Interviewer: We have a nanobody against ApaG, a Co2+/Mg2+ efflux protein from Thermaceae.

The target sequence is MPIRNDIHVKVEVVYAQAHSRPGQHVFVYFITLENQGHETVQLLRREWFIQDGWGGVVHVEGEGVVGEKPILEPGQLYRYNSFCPLAHPPGLMWGFYTFQNMLGALFRVEIPAFALRLPDAHRTLN

The starting design is QVQLQESGGGLVQPGGSLRLSCAASGSISRLNMVGWYRQAPGKQREPVAISILDDLINYAEPVKGRFTISRDNAQNKVYLQMNSLKPEDTAVYYCWLQRGVFGSDSWGQGTQVTVSS

Predicted complex (target, then binder):
Amino acid sequence: MPIRNDIHVKVEVVYAQAHSRPGQHVFVYFITLENQGHETVQLLRREWFIQDGWGGVVHVEGEGVVGEKPILEPGQLYRYNSFCPLAHPPGLMWGFYTFQNMLGALFRVEIPAFALRLPDAHRTLN
Amino acid sequence: QVQLQESGGGLVQPGGSLRLSCAASGSISRLNMVGWYRQAPGKQREPVAISILDDLINYAEPVKGRFTISRDNAQNKVYLQMNSLKPEDTAVYYCWLQRGVFGSDSWGQGTQVTVSS
């Protein structure tokens, strides 16, 4: 299955302090997908690799995103958010989306690695 | 697996209100994403309102300002308050739940909402 670069993936991450506790740190991630290509495509599947601060890696895969299989026309944006609980920050997330074009051809798009970090520890020194 | 059952649908006149309820057969924790989707005849299922962590709420544009999602995790219930209903809101409404990045989707069986004079 080929990898393509014409679906741009932007990730923003925030720490959800109000929903976190020792041993269960919650990170909300915001995804923007932009079809920078010339053909209409549909997102079919997601894959995630999640590494915690103790080195363990968990693999997750599923159909669609947030209950949808969005169709992106050329130039179209799609945004969604979700969350990842993590026992031992800092962590790392990366993965792939599987898309299909209108002719039924499948391809993958890389999700760039992003960090899951607790808020800056320099504040605790004050 | 959590089983979801919707209730509160029905026939209502344009401009009217309905409150949908979704009962879960198991515990709903604050770490679940919960939401409402709808499907009109001949159309694909579409999101209506999604609540992430109780305080991050996404509404579809056609329902902003008219619909409000809420949940009661202690009673394992999710609600959709629908005000100022329009004929284009006619659809089967589905309750949805997912446990963030690790979760598979859980779907209710749907409840019919019909907005007609």

How does it sit?

Designer: All structures and outcomes here are predicted, not measured. Numbering runs sequentially along each chain, with no antibody scheme. The nanobody lies across the target's strands, with CDR1 and CDR2 around the target's H19, V28 and F83. In CDR3, V101 and F102 meet a hydrophobic patch that includes the target's W48, I50 and V60. Framework residues reach the target's loop at V66 to E68.

Interviewer: What happens with R30E, L31I, L53K and F102L together?

Designer: Predicted affinity decreases sharply. The original residues touch the target's H19, F83 and hydrophobic patch, but the variant has no reliable pose, so no single replacement can be blamed.

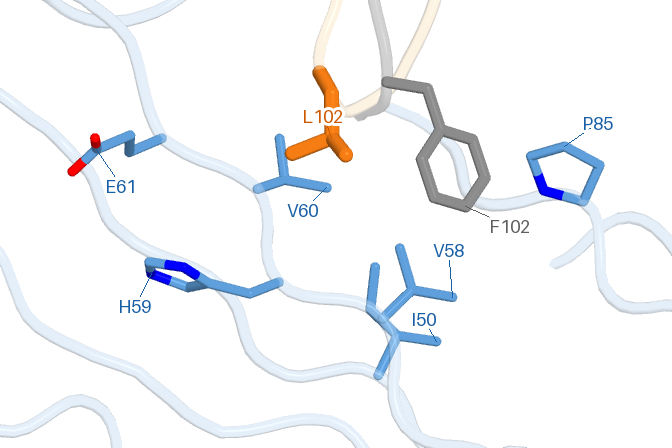
F102L laid onto the earlier pose near the target's I50, V58, V60 and P85, with the old side chain gray, the new one orange and target residues blue. The close-ups each come from a single predicted structure, whose polar contacts are dashed; the description keeps to bonds found in a majority of the models.

Interviewer: And L56F, in CDR2?

Designer: It decreases predicted affinity. Leucine rests on the target's V28. The bulkier ring may not fit in this setting, though the pose is too uncertain to tell.

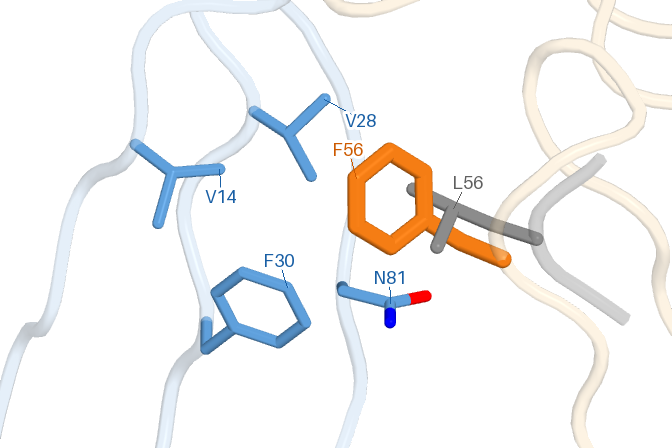
L56F with the target's V14, V28, F30 and N81.

Interviewer: What about D55H next door?

Designer: Predicted affinity increases, making this the template, the best design so far and the base for further replacements. Aspartate hydrogen-bonds to the target's H19, whereas histidine holds no steady contact, so the contacts don't explain the gain.

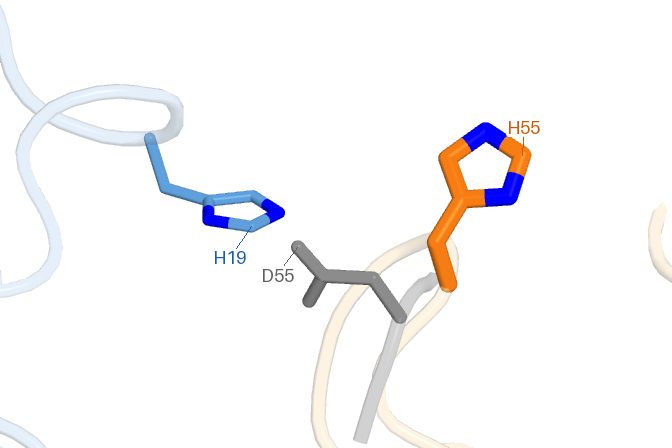
D55H beside the target's H19.

Interviewer: What does I50Y do in the binder's CDR2?

Designer: It increases predicted affinity again and is kept. Isoleucine only grazes the target's V66, while the larger tyrosine packs against it, plausibly filling a gap. The binder's L53 also gains a backbone hydrogen bond to the target's H19.

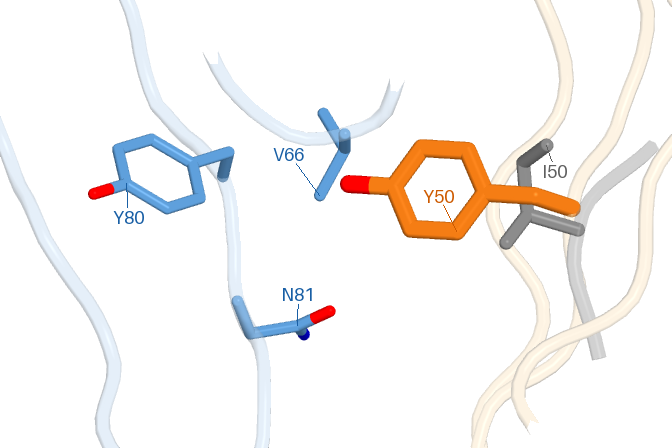
I50Y with the target's V66, Y80 and N81.

Interviewer: How do R30W, H55D and L56F fare together?

Designer: Predicted affinity increases, and all three enter the template. Tryptophan gives up arginine's hydrogen bonds but lies against the target's H19, R21 and V26, removing a positive charge near R21. Aspartate regains its bond to H19. F56 now spans the target's V14, V28 and F30, so its effect seems to depend on its surroundings. The credit can't be divided.

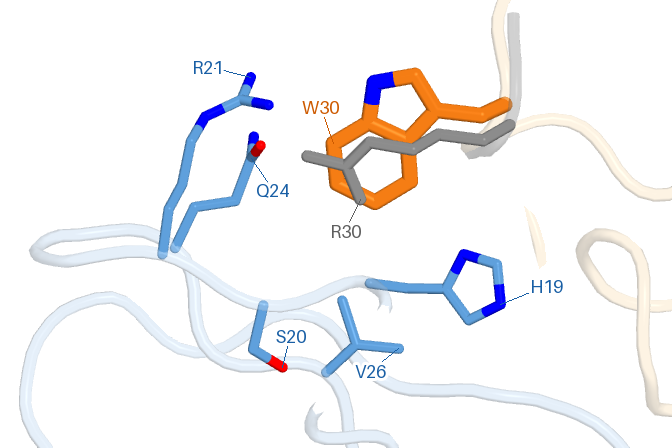
R30W with the target's H19, R21, Q24 and V26.

Interviewer: And L31N, in CDR1?

Designer: Here predicted affinity decreases. Leucine touches the target's Q24 and F83, and asparagine keeps only F83. A polar amide is probably a poorer neighbour for that ring in this pose.

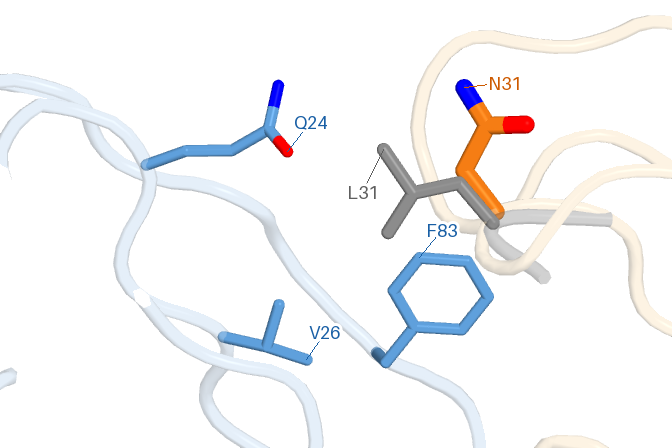
L31N with the target's Q24, V26 and F83.

Interviewer: Suppose L31N comes with Y50I, N58I and W96V?

Designer: That combination increases predicted affinity and becomes the template. The pose shifts. N31 now only brushes the target's F83, and V96 loses tryptophan's contact with the target's V66. Y50 and N58 give up hydrogen bonds to the target's N81, and both new isoleucines pack on the target's F30. The binder's framework Y37 takes over bonding to N81. Nonpolar and polar groups may be better matched this way, but no replacement is isolated.

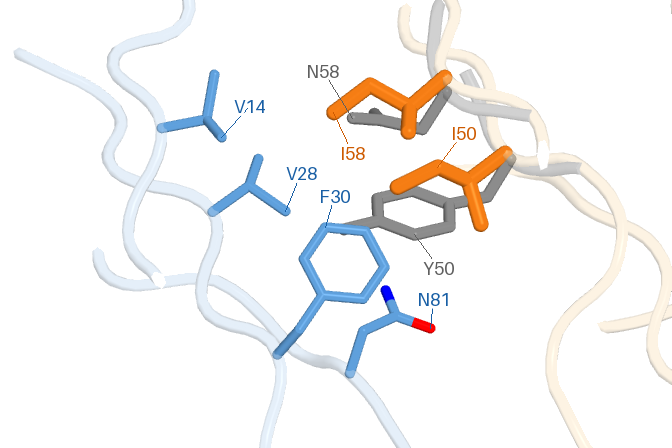
Y50I and N58I, with the old binder laid onto the new pose, near the target's V14, V28, F30 and N81.

Interviewer: What of M33L, L53I, F56Y and D105N?

Designer: A large decrease in predicted affinity follows. In the template, M33 and F56 both cover the target's V28, L53 meets its H19, and D105 is peripheral. Altered branching or an added hydroxyl could upset that packing, but no dependable pose emerges to show it.

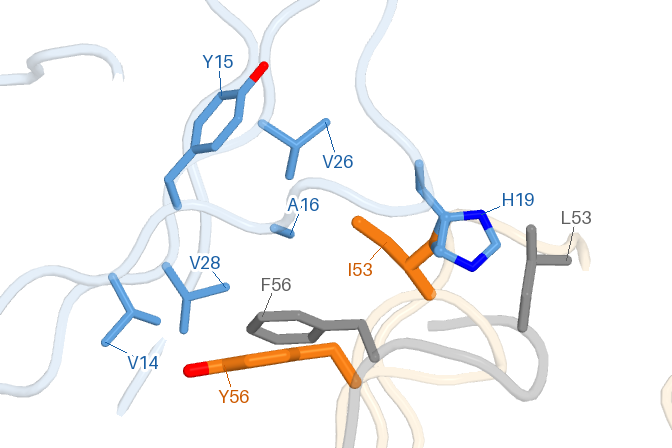
F56Y and L53I with the target's V14, A16, H19, V26 and V28.

Interviewer: How about V101A, in CDR3?

Designer: Predicted affinity decreases steeply. Valine nestles against the target's W48, I50 and C84. Alanine keeps the backbone hydrogen bond to the target's F83 but loses all that packing, which suggests the side chain's bulk matters greatly.

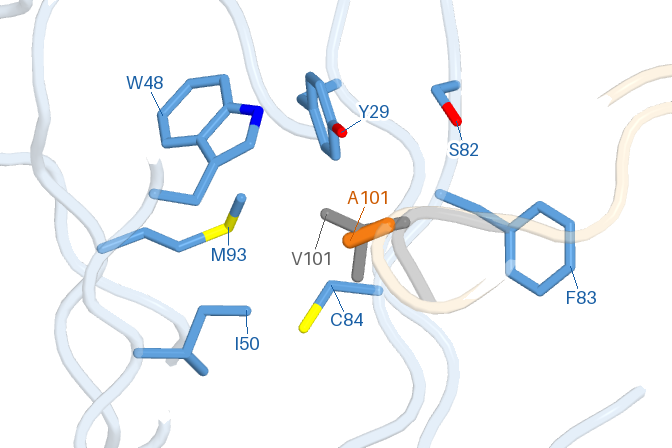
V101A with the target's W48, I50, F83 and C84.

Interviewer: And W30G, back in CDR1?

Designer: Predicted affinity is essentially unchanged, and the template keeps tryptophan. It touches the target's R21 and Q24, while glycine makes no lasting contact, so that packing apparently contributes little in this pose.

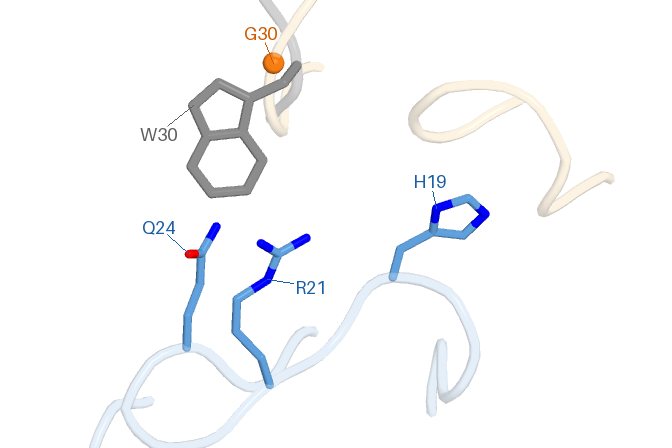
W30G with the target's H19, R21 and Q24.

Interviewer: What comes of I50Q, D55P and F102L in the binder?

Designer: Together they decrease predicted affinity greatly. Glutamine trades packing on the target's F30 for a hydrogen bond to its N81, and the binder's Y37 loses its own bonds there. Proline, like aspartate, just skims the target's A18. Leucine retains the target's P85 but loses its I50, V58 and V60. Lost hydrophobic contact is a likely cause, though the effects can't be separated.

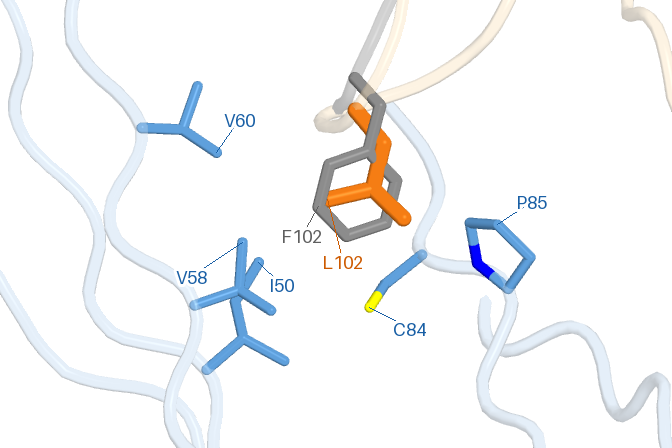
F102L with the target's I50, V58, V60 and P85.

Interviewer: And Q98L, in CDR3?

Designer: The decrease in predicted affinity is large. Glutamine hydrogen-bonds to both the backbone and side chain of the target's N81. Leucine can only lean against it, probably leaving polar groups short of partners.

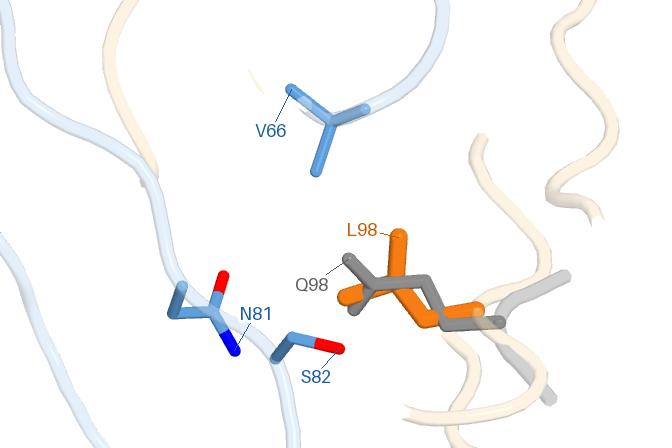
Q98L with the target's V66, N81 and S82.

Interviewer: What about I52Y with L53F, in CDR2?

Designer: Predicted affinity increases, and the pair joins the template. Isoleucine scarcely reaches the target's A16 and V26, whereas tyrosine packs on both. Phenylalanine keeps leucine's contact with the target's H19. The rings may fill this surface better, though either could be responsible.

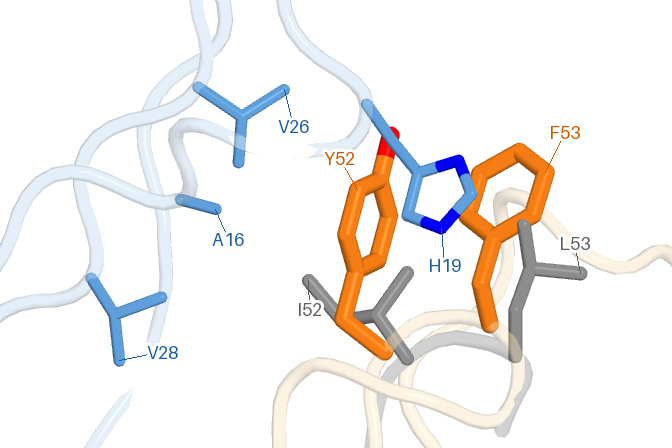
I52Y and L53F with the target's A16, H19, V26 and V28.

Interviewer: And D55E?

Designer: It leaves predicted affinity about level, so aspartate stays. The longer glutamate drops the hydrogen bond to the target's H19 but packs on both it and A18. That bond looks dispensable.

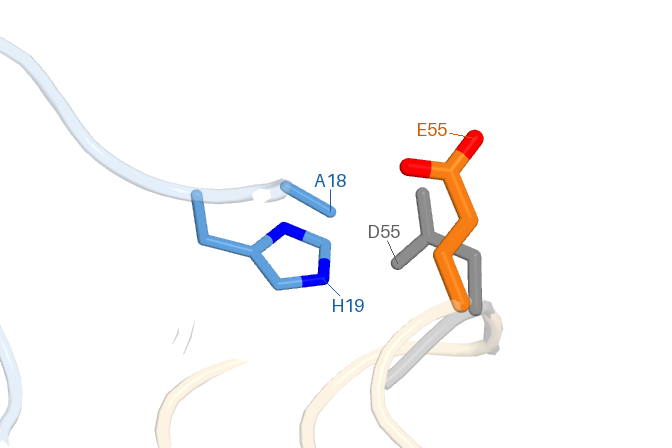
D55E with the target's A18 and H19.

Interviewer: What happens when V101A and F102L are combined?

Designer: Predicted affinity decreases severely, and no convincing pose remains. Both residues covering the target's hydrophobic patch shrink at once. V101A is already costly alone, so leucine's share is unknown.

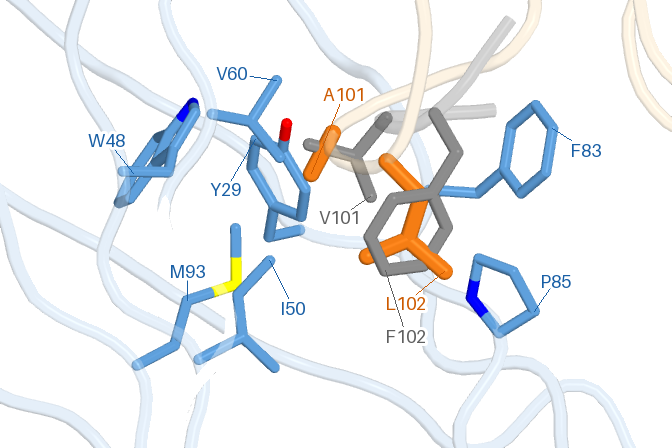
V101A and F102L with the target's W48, I50, V60, F83 and P85.

Interviewer: Which design is best overall?

Designer: The template that gained Y52 and F53. Its predicted affinity is far above the start's, and its interface is modelled with confidence. It carries R30W, L31N, I52Y, L53F, L56F, N58I and W96V.

Its sequence is QVQLQESGGGLVQPGGSLRLSCAASGSISWNNMVGWYRQAPGKQREPVAISYFDDFIIYAEPVKGRFTISRDNAQNKVYLQMNSLKPEDTAVYYCVLQRGVFGSDSWGQGTQVTVSS

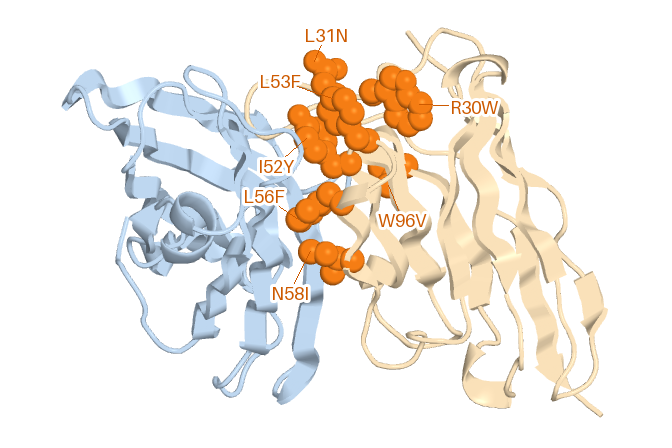
The final complex, with the target pale blue, the binder pale orange and side chains that differ from the start as orange spheres.

Interviewer: So what does this target want from a binder?

Designer: The predictions favor hydrophobic cover on either side of a polar anchor. In CDR3, keep valine at 101 against the target's W48, I50 and C84. Keep phenylalanine at 102 too, since every variant with leucine there fares badly, although leucine never appears alone. For the anchor, the binder's Q98 and Y37 hydrogen-bond to the target's N81.

In CDR2, the favored arrangement puts isoleucines at 50 and 58 against the target's F30, and aromatic rings at 52, 53 and 56 across its V14, A16, H19, V26 and V28. The binder's framework adds a salt bridge from R45 to the target's E68, while binder positions 30 and 55 tolerate some change.

Avoid trimming the hydrophobic residues at the CDR3 tip or making position 98 nonpolar. And judge each replacement in context: L56F and L31N each decrease predicted affinity alone, yet both belong to the best design.